Q: What is the starting design, and how does it sit?

A: It is a 64-residue minibinder against an aldo/keto reductase from Bacillota, possibly just one domain of the enzyme.

Target: MIGSAIGFGTWQIPDGETAVSAVLTALENGYRHIDTAAAYDNEASVGKAIKKSEIPREDLFITSKVWNTERGYNKTKTAFEKTLAELQLDYLDLYLIHWPANAKQFSNWKELNQNTWRALEELYKAGKIKAIGVSNFLSHHLKPLMENCEIKPMVNQICF

Starting binder: MERYRVYTSDGDRDLTAEELERFRRENSGAPHYYILLGSTIKERLAALARQARRGMIVVERLPQ

In silico complex, binder last:
């Protein structure tokens, strides 16, 4: 009953010993994909659990996401480096734009999404991220992004 | 008519759009769904979904 949130996602798990224990337990039960995000405020605990597990890095698939406050080219690059440092990793397997900028919040929402994406493209080409994608994007967010990108987003992560 | 391949720990399944909607309803609130937008990461994500213990679902839109 407890395992699903622990095994794939770290949302709402308090940072600290609880998060370390939860993630480590999932890894001990055979989970190899850990889905986290900067917004979950527990990436340092996730990183500690990964290190304690002693599972070879190449056998793990680690996903994180850039949060809404860090949109744009420079902010996204800075947020990514913080995520890597907290996770104590050299690369991510998947990095996602957590939520699209939207027209209700920003008149320049297309440009914000494009500039955030440009940062992900750079990090992908540098080998720091093995795959890049988006999350919670609707077709009207995806279409302009895909028309204006060098590297198309590879996944769209959604909750049903 | 849109078709989808769904990768899960219970095996790969080919679903129509209507069947996928029913599948979503029956599995709501549990896992993250990864909608593939291309083939670059498909093999890695599909393998992970097959190994996951009900925590990961990967969806691929099949060509017409």

All structures and effects on binding here are computed, not measured, and reflect how a structure prediction model rates the interface.

The binder's third strand runs beside the target's last, with backbone hydrogen bonds from binder Y33, I35 and L37 to target I158, N156 and M154. Its second helix covers target F61 with I41, R44, L45 and L48, and R44 forms a salt bridge with target D93. Swaps are always in the binder, and each variant is compared with the working design, the best so far.

Q: How does L36E+T40A+L48Y+R54K fare?

A: It is inferior by the score. Shortening T40, in the second helix, removes its contact with target M154, while the tyrosine at 48 still meets target H33 and F61. The binder shifts, and its strand loses contacts with target N156 and Q157. No single swap can be blamed.

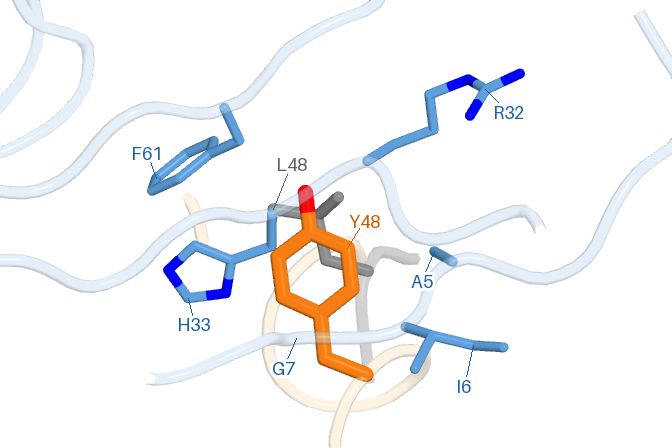
L48Y near target H33 and F61, with the old side chain gray, the new one orange and target residues blue. In every panel, a dashed line is a polar contact in that particular model; the text goes by what most predictions agree on, which may be fewer bonds.

Q: What about L45D+R53K?

A: The score is far inferior, and the binder cannot be placed reliably. L45 rests against target F61, and loop residue R53 against target Y31. Aspartate plausibly suits that phenyl ring poorly, since burying a charge means stripping away its water.

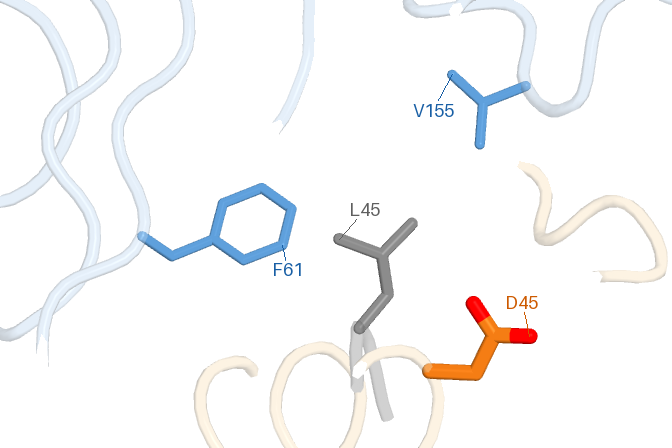
L45D, laid onto the earlier pose, near target F61 and V155.

Q: And R24K+M56A?

A: This pair scores as inferior. In the first helix, lysine keeps the arginine's contact with target F160. In the fourth strand, M56 reaches target H33, whereas the short alanine meets target I6 instead. Contacts with target Y31, N156 and I158 also drop away, so the losses extend beyond the swapped sites.

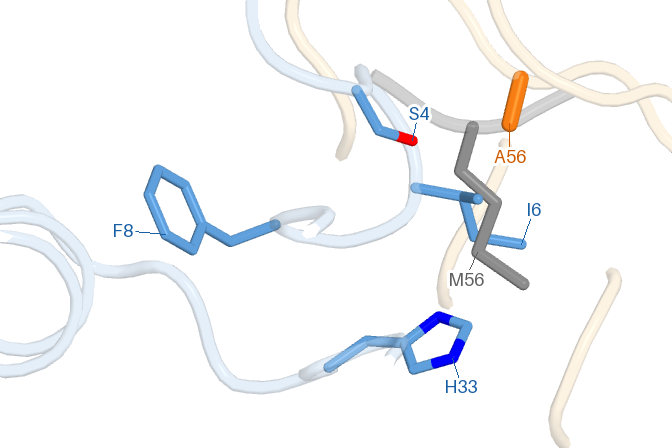
M56A near target I6 and H33.

Q: What does Y33F+R53F do?

A: It leaves the score about level. Phenylalanine at 33 keeps the backbone bond to target I158 and the contacts with target I158 and F160, so the hydroxyl looks dispensable in this pose. Position 53 lets go of target Y31 with no evident cost. The starting design stays.

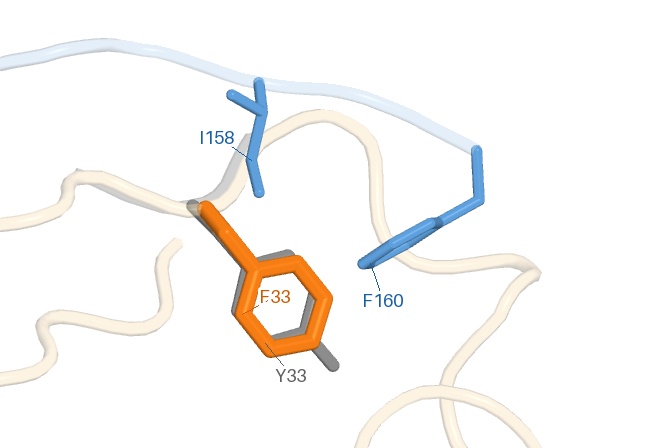
Y33F beside target I158 and F160.

Q: How about R44Y+M56G?

A: It is far inferior by the score, with no trustworthy pose. Tyrosine cannot replace the salt bridge from R44 to target D93. Glycine removes the side chain that meets target H33 and may loosen the binder's fourth strand. Either could be responsible.

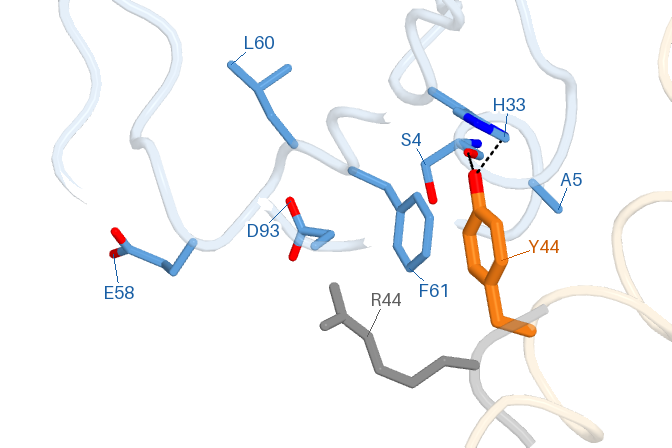
R44Y near target F61 and D93.

Q: Where does I41Q+A52Y land?

A: On the inferior side. I41 touches target F61 and A131, but glutamine keeps only A131, perhaps because a polar amide fits this greasy spot less well. The new loop tyrosine reaches target Y31, while binder R53 loses that contact. Binder R44 gains a hydrogen bond to the backbone of target L60, and binder Y33 loses its side-chain contact with target I158.

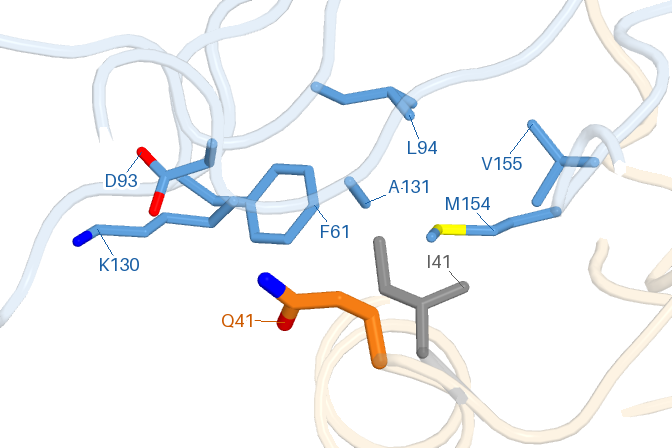
I41Q near target F61 and A131.

Q: What happens with Y34N+L36I?

A: The score is far inferior, and the placement becomes uncertain. Binder Y34 lies against target H33, L94 and Q157 and hydrogen-bonds to target D35 and Q157. Asparagine has neither its reach nor its ring. L36 only grazes the target in this pose, making the lost tyrosine the likelier cause.

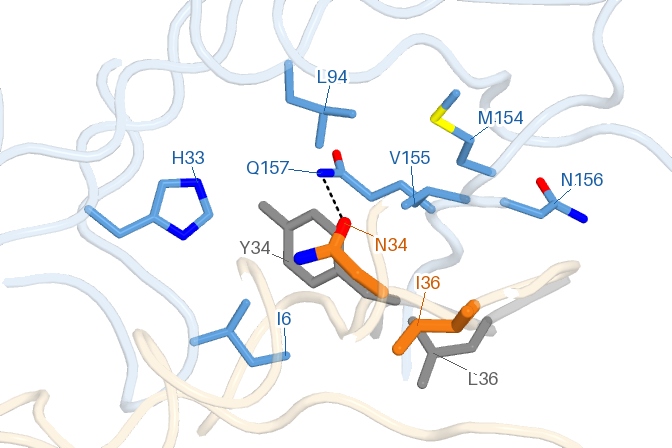
Y34N+L36I near target H33, L94, M154 and Q157.

Q: And L48F+R54L?

A: By the score, it is inferior. Phenylalanine at 48 keeps target F61 but exchanges target H33 for R32, and position 54 has no lasting contact either way. Both variants with a ring at 48 fall behind, which hints that extra bulk is unhelpful, though both carry other swaps.

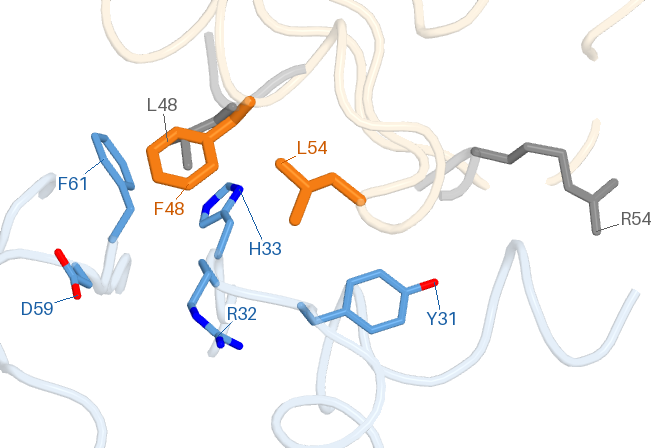
L48F+R54L near target R32, H33 and F61.

Q: What comes of R24K+L37E?

A: A superior score, making this the working design. K24 still touches target F160. L37 lies along target P153, M154 and V155, whereas the glutamate only brushes target K152.

The larger change is that the strand pairing slides by one residue. Binder H32 takes over the backbone bond to target I158, Y34 pairs with target N156, and L36 inherits the old place of L37. Y33 now faces target H33. A charge at 37 may favor this arrangement by leaving the nonpolar site to the neighboring leucine, although L37E is not tested alone.

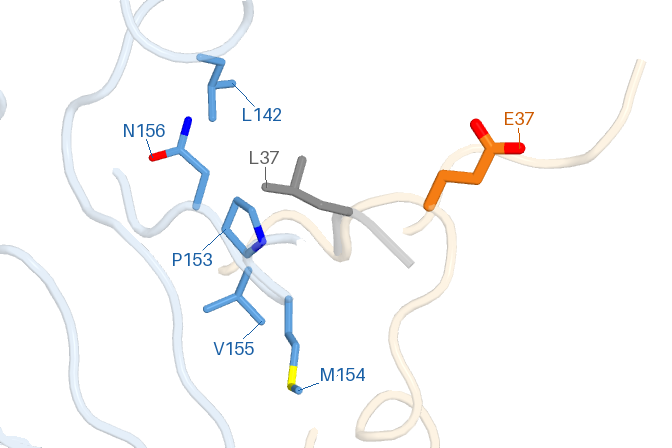
L37E near target P153, M154 and V155.

Q: From there, how does L36M+I41M+R44W+G55F do?

A: It rates as far inferior, and no dependable pose emerges. L36 now lies along target P153 through N156, and a more flexible methionine may fill that site less well. I41 and R44 both touch target F61, with R44 also bonding to the backbone of target L60. Tryptophan there, or phenylalanine in place of the loop glycine, could cause crowding.

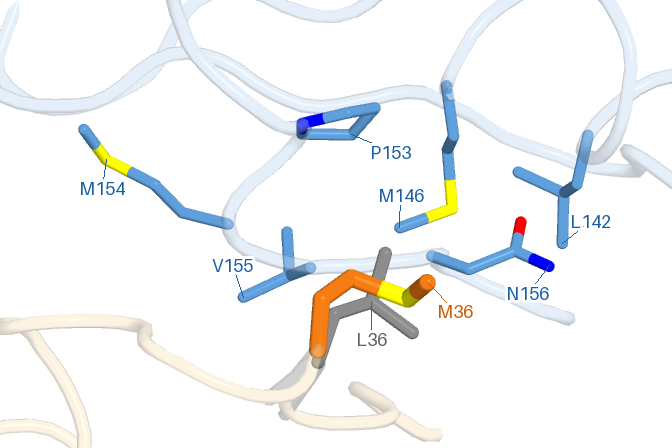
L36M near target P153, M154, V155 and N156.

Q: What about K24Y+P31N+E37R+L45F?

A: Its score is far inferior. Y24 keeps target F160. Position 31 goes from touching target Q157 and C159 to touching target D35 and hydrogen-bonding to Q157. The charge reversal at 37 trades a light contact with target K152 for one with target M146, and F45 reaches target L94 and V155 as well as F61. Binder Y34 loses target I158, but the contacts do not readily explain so large a drop.

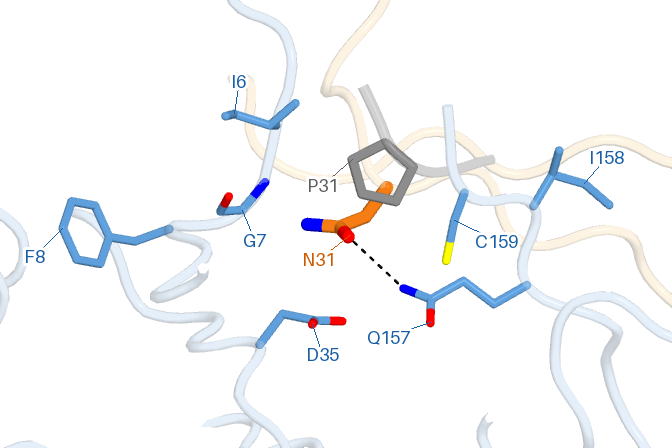
P31N near target D35, Q157 and C159.

Q: And Y34M+I35P+R44Y+A52E?

A: Far inferior by the score. Methionine at 34 keeps the backbone bond to target N156 but loses the ring's contacts with target I158 and F160. Proline at 35 lacks a backbone NH and may distort the strand. Y44 still touches target F61 but gives up the bond to target L60, and E52 has no steady partner. The binder shifts, exchanging several other contacts.

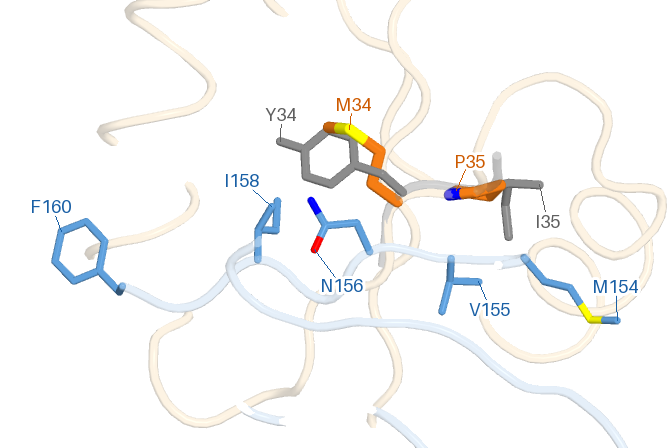
Y34M+I35P along target M154 through F160.

Q: How does A30S+Y34N+L45F+R53D compare?

A: It too scores as far inferior, without a credible placement. Asparagine again replaces binder Y34, which now covers target I158 and F160. The other swaps alter positions near target C159, F61 and Y31. Every variant lacking Y34 falls steeply, suggesting that its ring matters in either pairing, though it is never swapped alone.

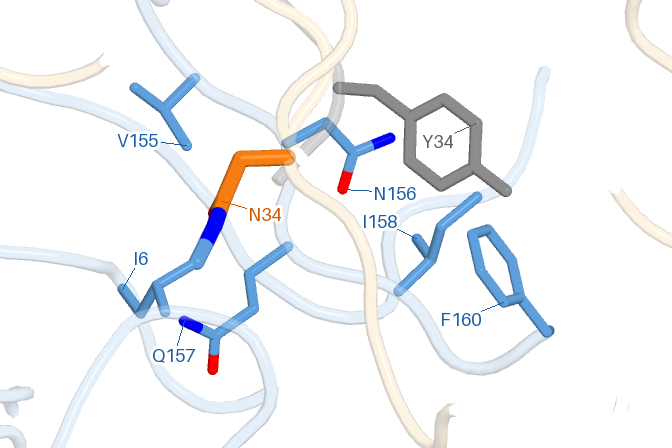
Y34N near target N156, I158 and F160.

Q: What does P31R+I41V+A47E+P63R give?

A: A variant that is superior by the score and becomes the working design. In place of the proline's contacts with target Q157 and C159, R31 forms a salt bridge with target D35 and hydrogen-bonds to target Y40 and Q157. Its long, positive side chain seems to suit this polar pocket, despite the like charge of target K65 nearby. V41 leaves target F61, keeps A131 and adds M154 and V155. Positions 47 and 63 stay clear of the target. R31 is a plausible source of the gain, but is not isolated.

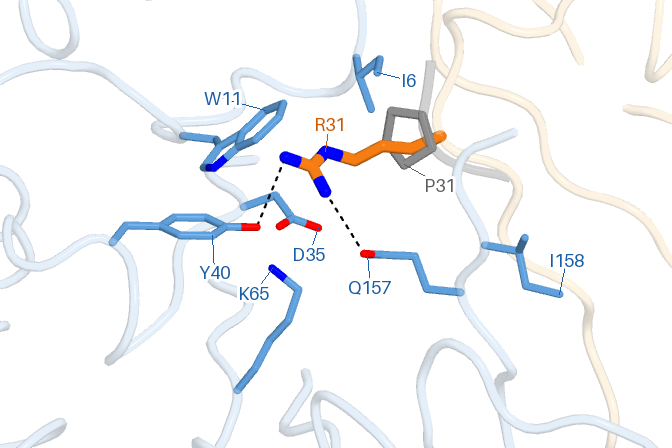
P31R among target D35, Y40, K65 and Q157.

Q: What about L45V+L48D?

A: The score judges it far inferior, and the pose is unresolved. Both leucines cover target F61, and L48 also meets target H33. Shortening one while charging the other probably removes too much of that nonpolar cover.

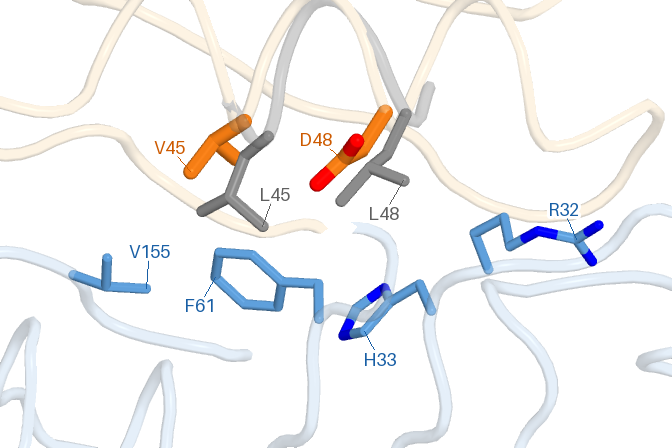
L45V+L48D, laid onto the earlier pose, near target H33 and F61.

Q: And F23L+H32A?

A: It earns a superior score and is carried forward. Position 23, in the first helix, has no regular target contact before or after. Alanine at 32 keeps the histidine's backbone bond to target I158 and its contact with target F160, so a methyl group appears sufficient. These unchanged contacts leave the gain unexplained.

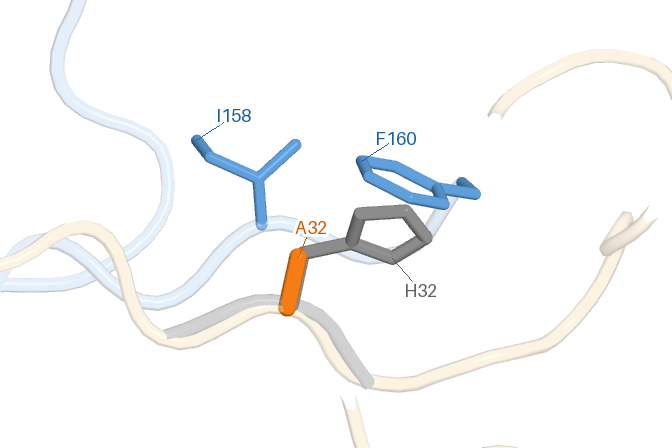
H32A beside target I158 and F160.

Q: How does I35V+G55V turn out?

A: Inferior, according to the score. Before and after, position 35 only skims target M154 and V155, and position 55 skims target I6. Binder L36 loses its contact with target N156. Valine may strain a loop shaped around glycine, but the contacts offer little explanation.

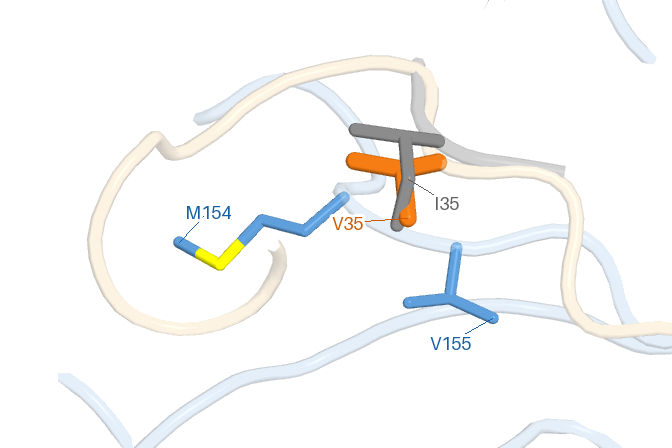
I35V near target M154 and V155.

Q: What is the result for A32L+L48D?

A: The score ranks it as inferior. Leucine at 32 makes the same contacts as alanine. D48 hydrogen-bonds to target H33 but loses target R32 and F61. Along the strand, binder A30 and Y34 lose their links to target F160, and binder R31 its bond to target Y40. A pose survives with D48 here, suggesting that L45V contributed to the earlier collapse, though the backgrounds differ.

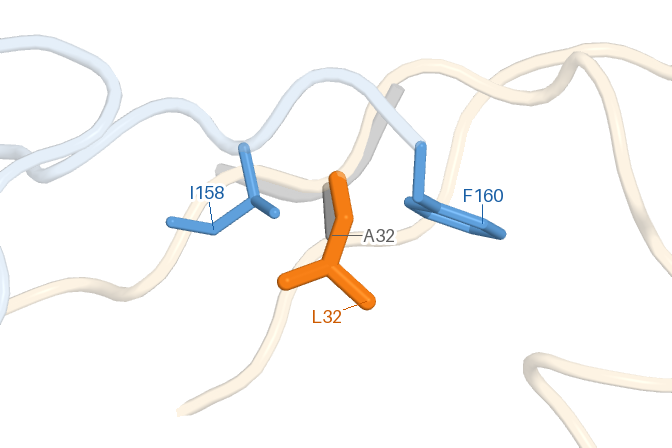
A32L beside target I158 and F160.

Q: And L48A+R54K?

A: The score is essentially unchanged, so the working design stays. Alanine at 48 keeps target H33 while giving up R32 and F61, and position 54 loses faint contacts with target A5 and I6. Leucine's full reach at 48 thus seems unnecessary.

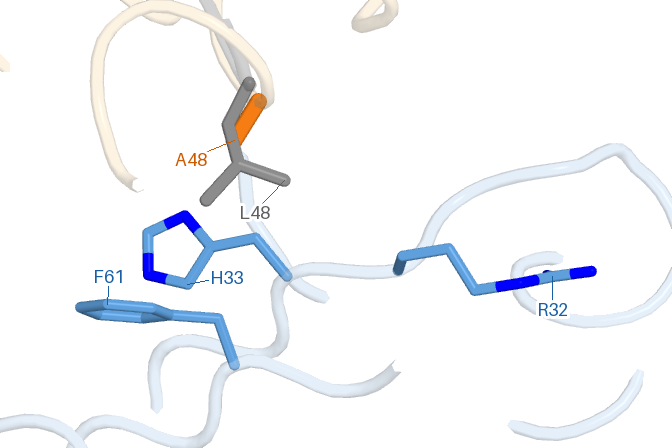
L48A near target R32, H33 and F61.

Q: Which design is best overall?

A: The one carrying F23L+R24K+P31R+H32A+L37E+I41V+A47E+P63R. It is far superior to the start by the score, and its predicted interface is confident.

Final binder: MERYRVYTSDGDRDLTAEELERLKRENSGARAYYILEGSTVKERLAELARQARRGMIVVERLRQ

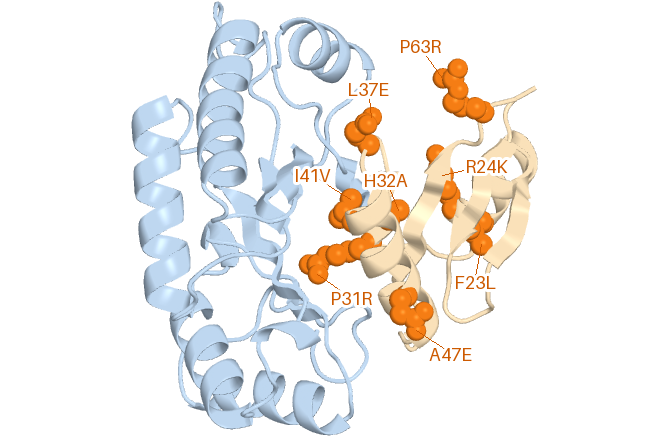
The final complex, with the target pale blue, the binder pale orange and side chains that differ from the start as orange spheres.

Q: What does this target want from a binder?

A: The predictions favor a strand paired with target M154 through F160, with backbone bonds from binder G29, A30, A32, Y34, L36 and E37. Along it, they favor arginine at 31 for target D35, a small residue at 32, and tyrosine at 33 for target H33, D35 and Q157. An aromatic ring at 34 covers target I158 and F160, and leucine at 36 fills the site by target M154, with glutamate beside it at 37.

On the second helix, they favor a branched nonpolar residue at 41, arginine at 44 for target D93, and leucine at 45 against target F61. Position 48 accepts leucine or alanine.

The changes to avoid are removing the ring at 34, putting proline at 35, replacing R44 with an aromatic, truncating M56, and placing aspartate or bulky rings at 45 or 48. Every variant combines swaps, so these preferences are inferences about predicted binding.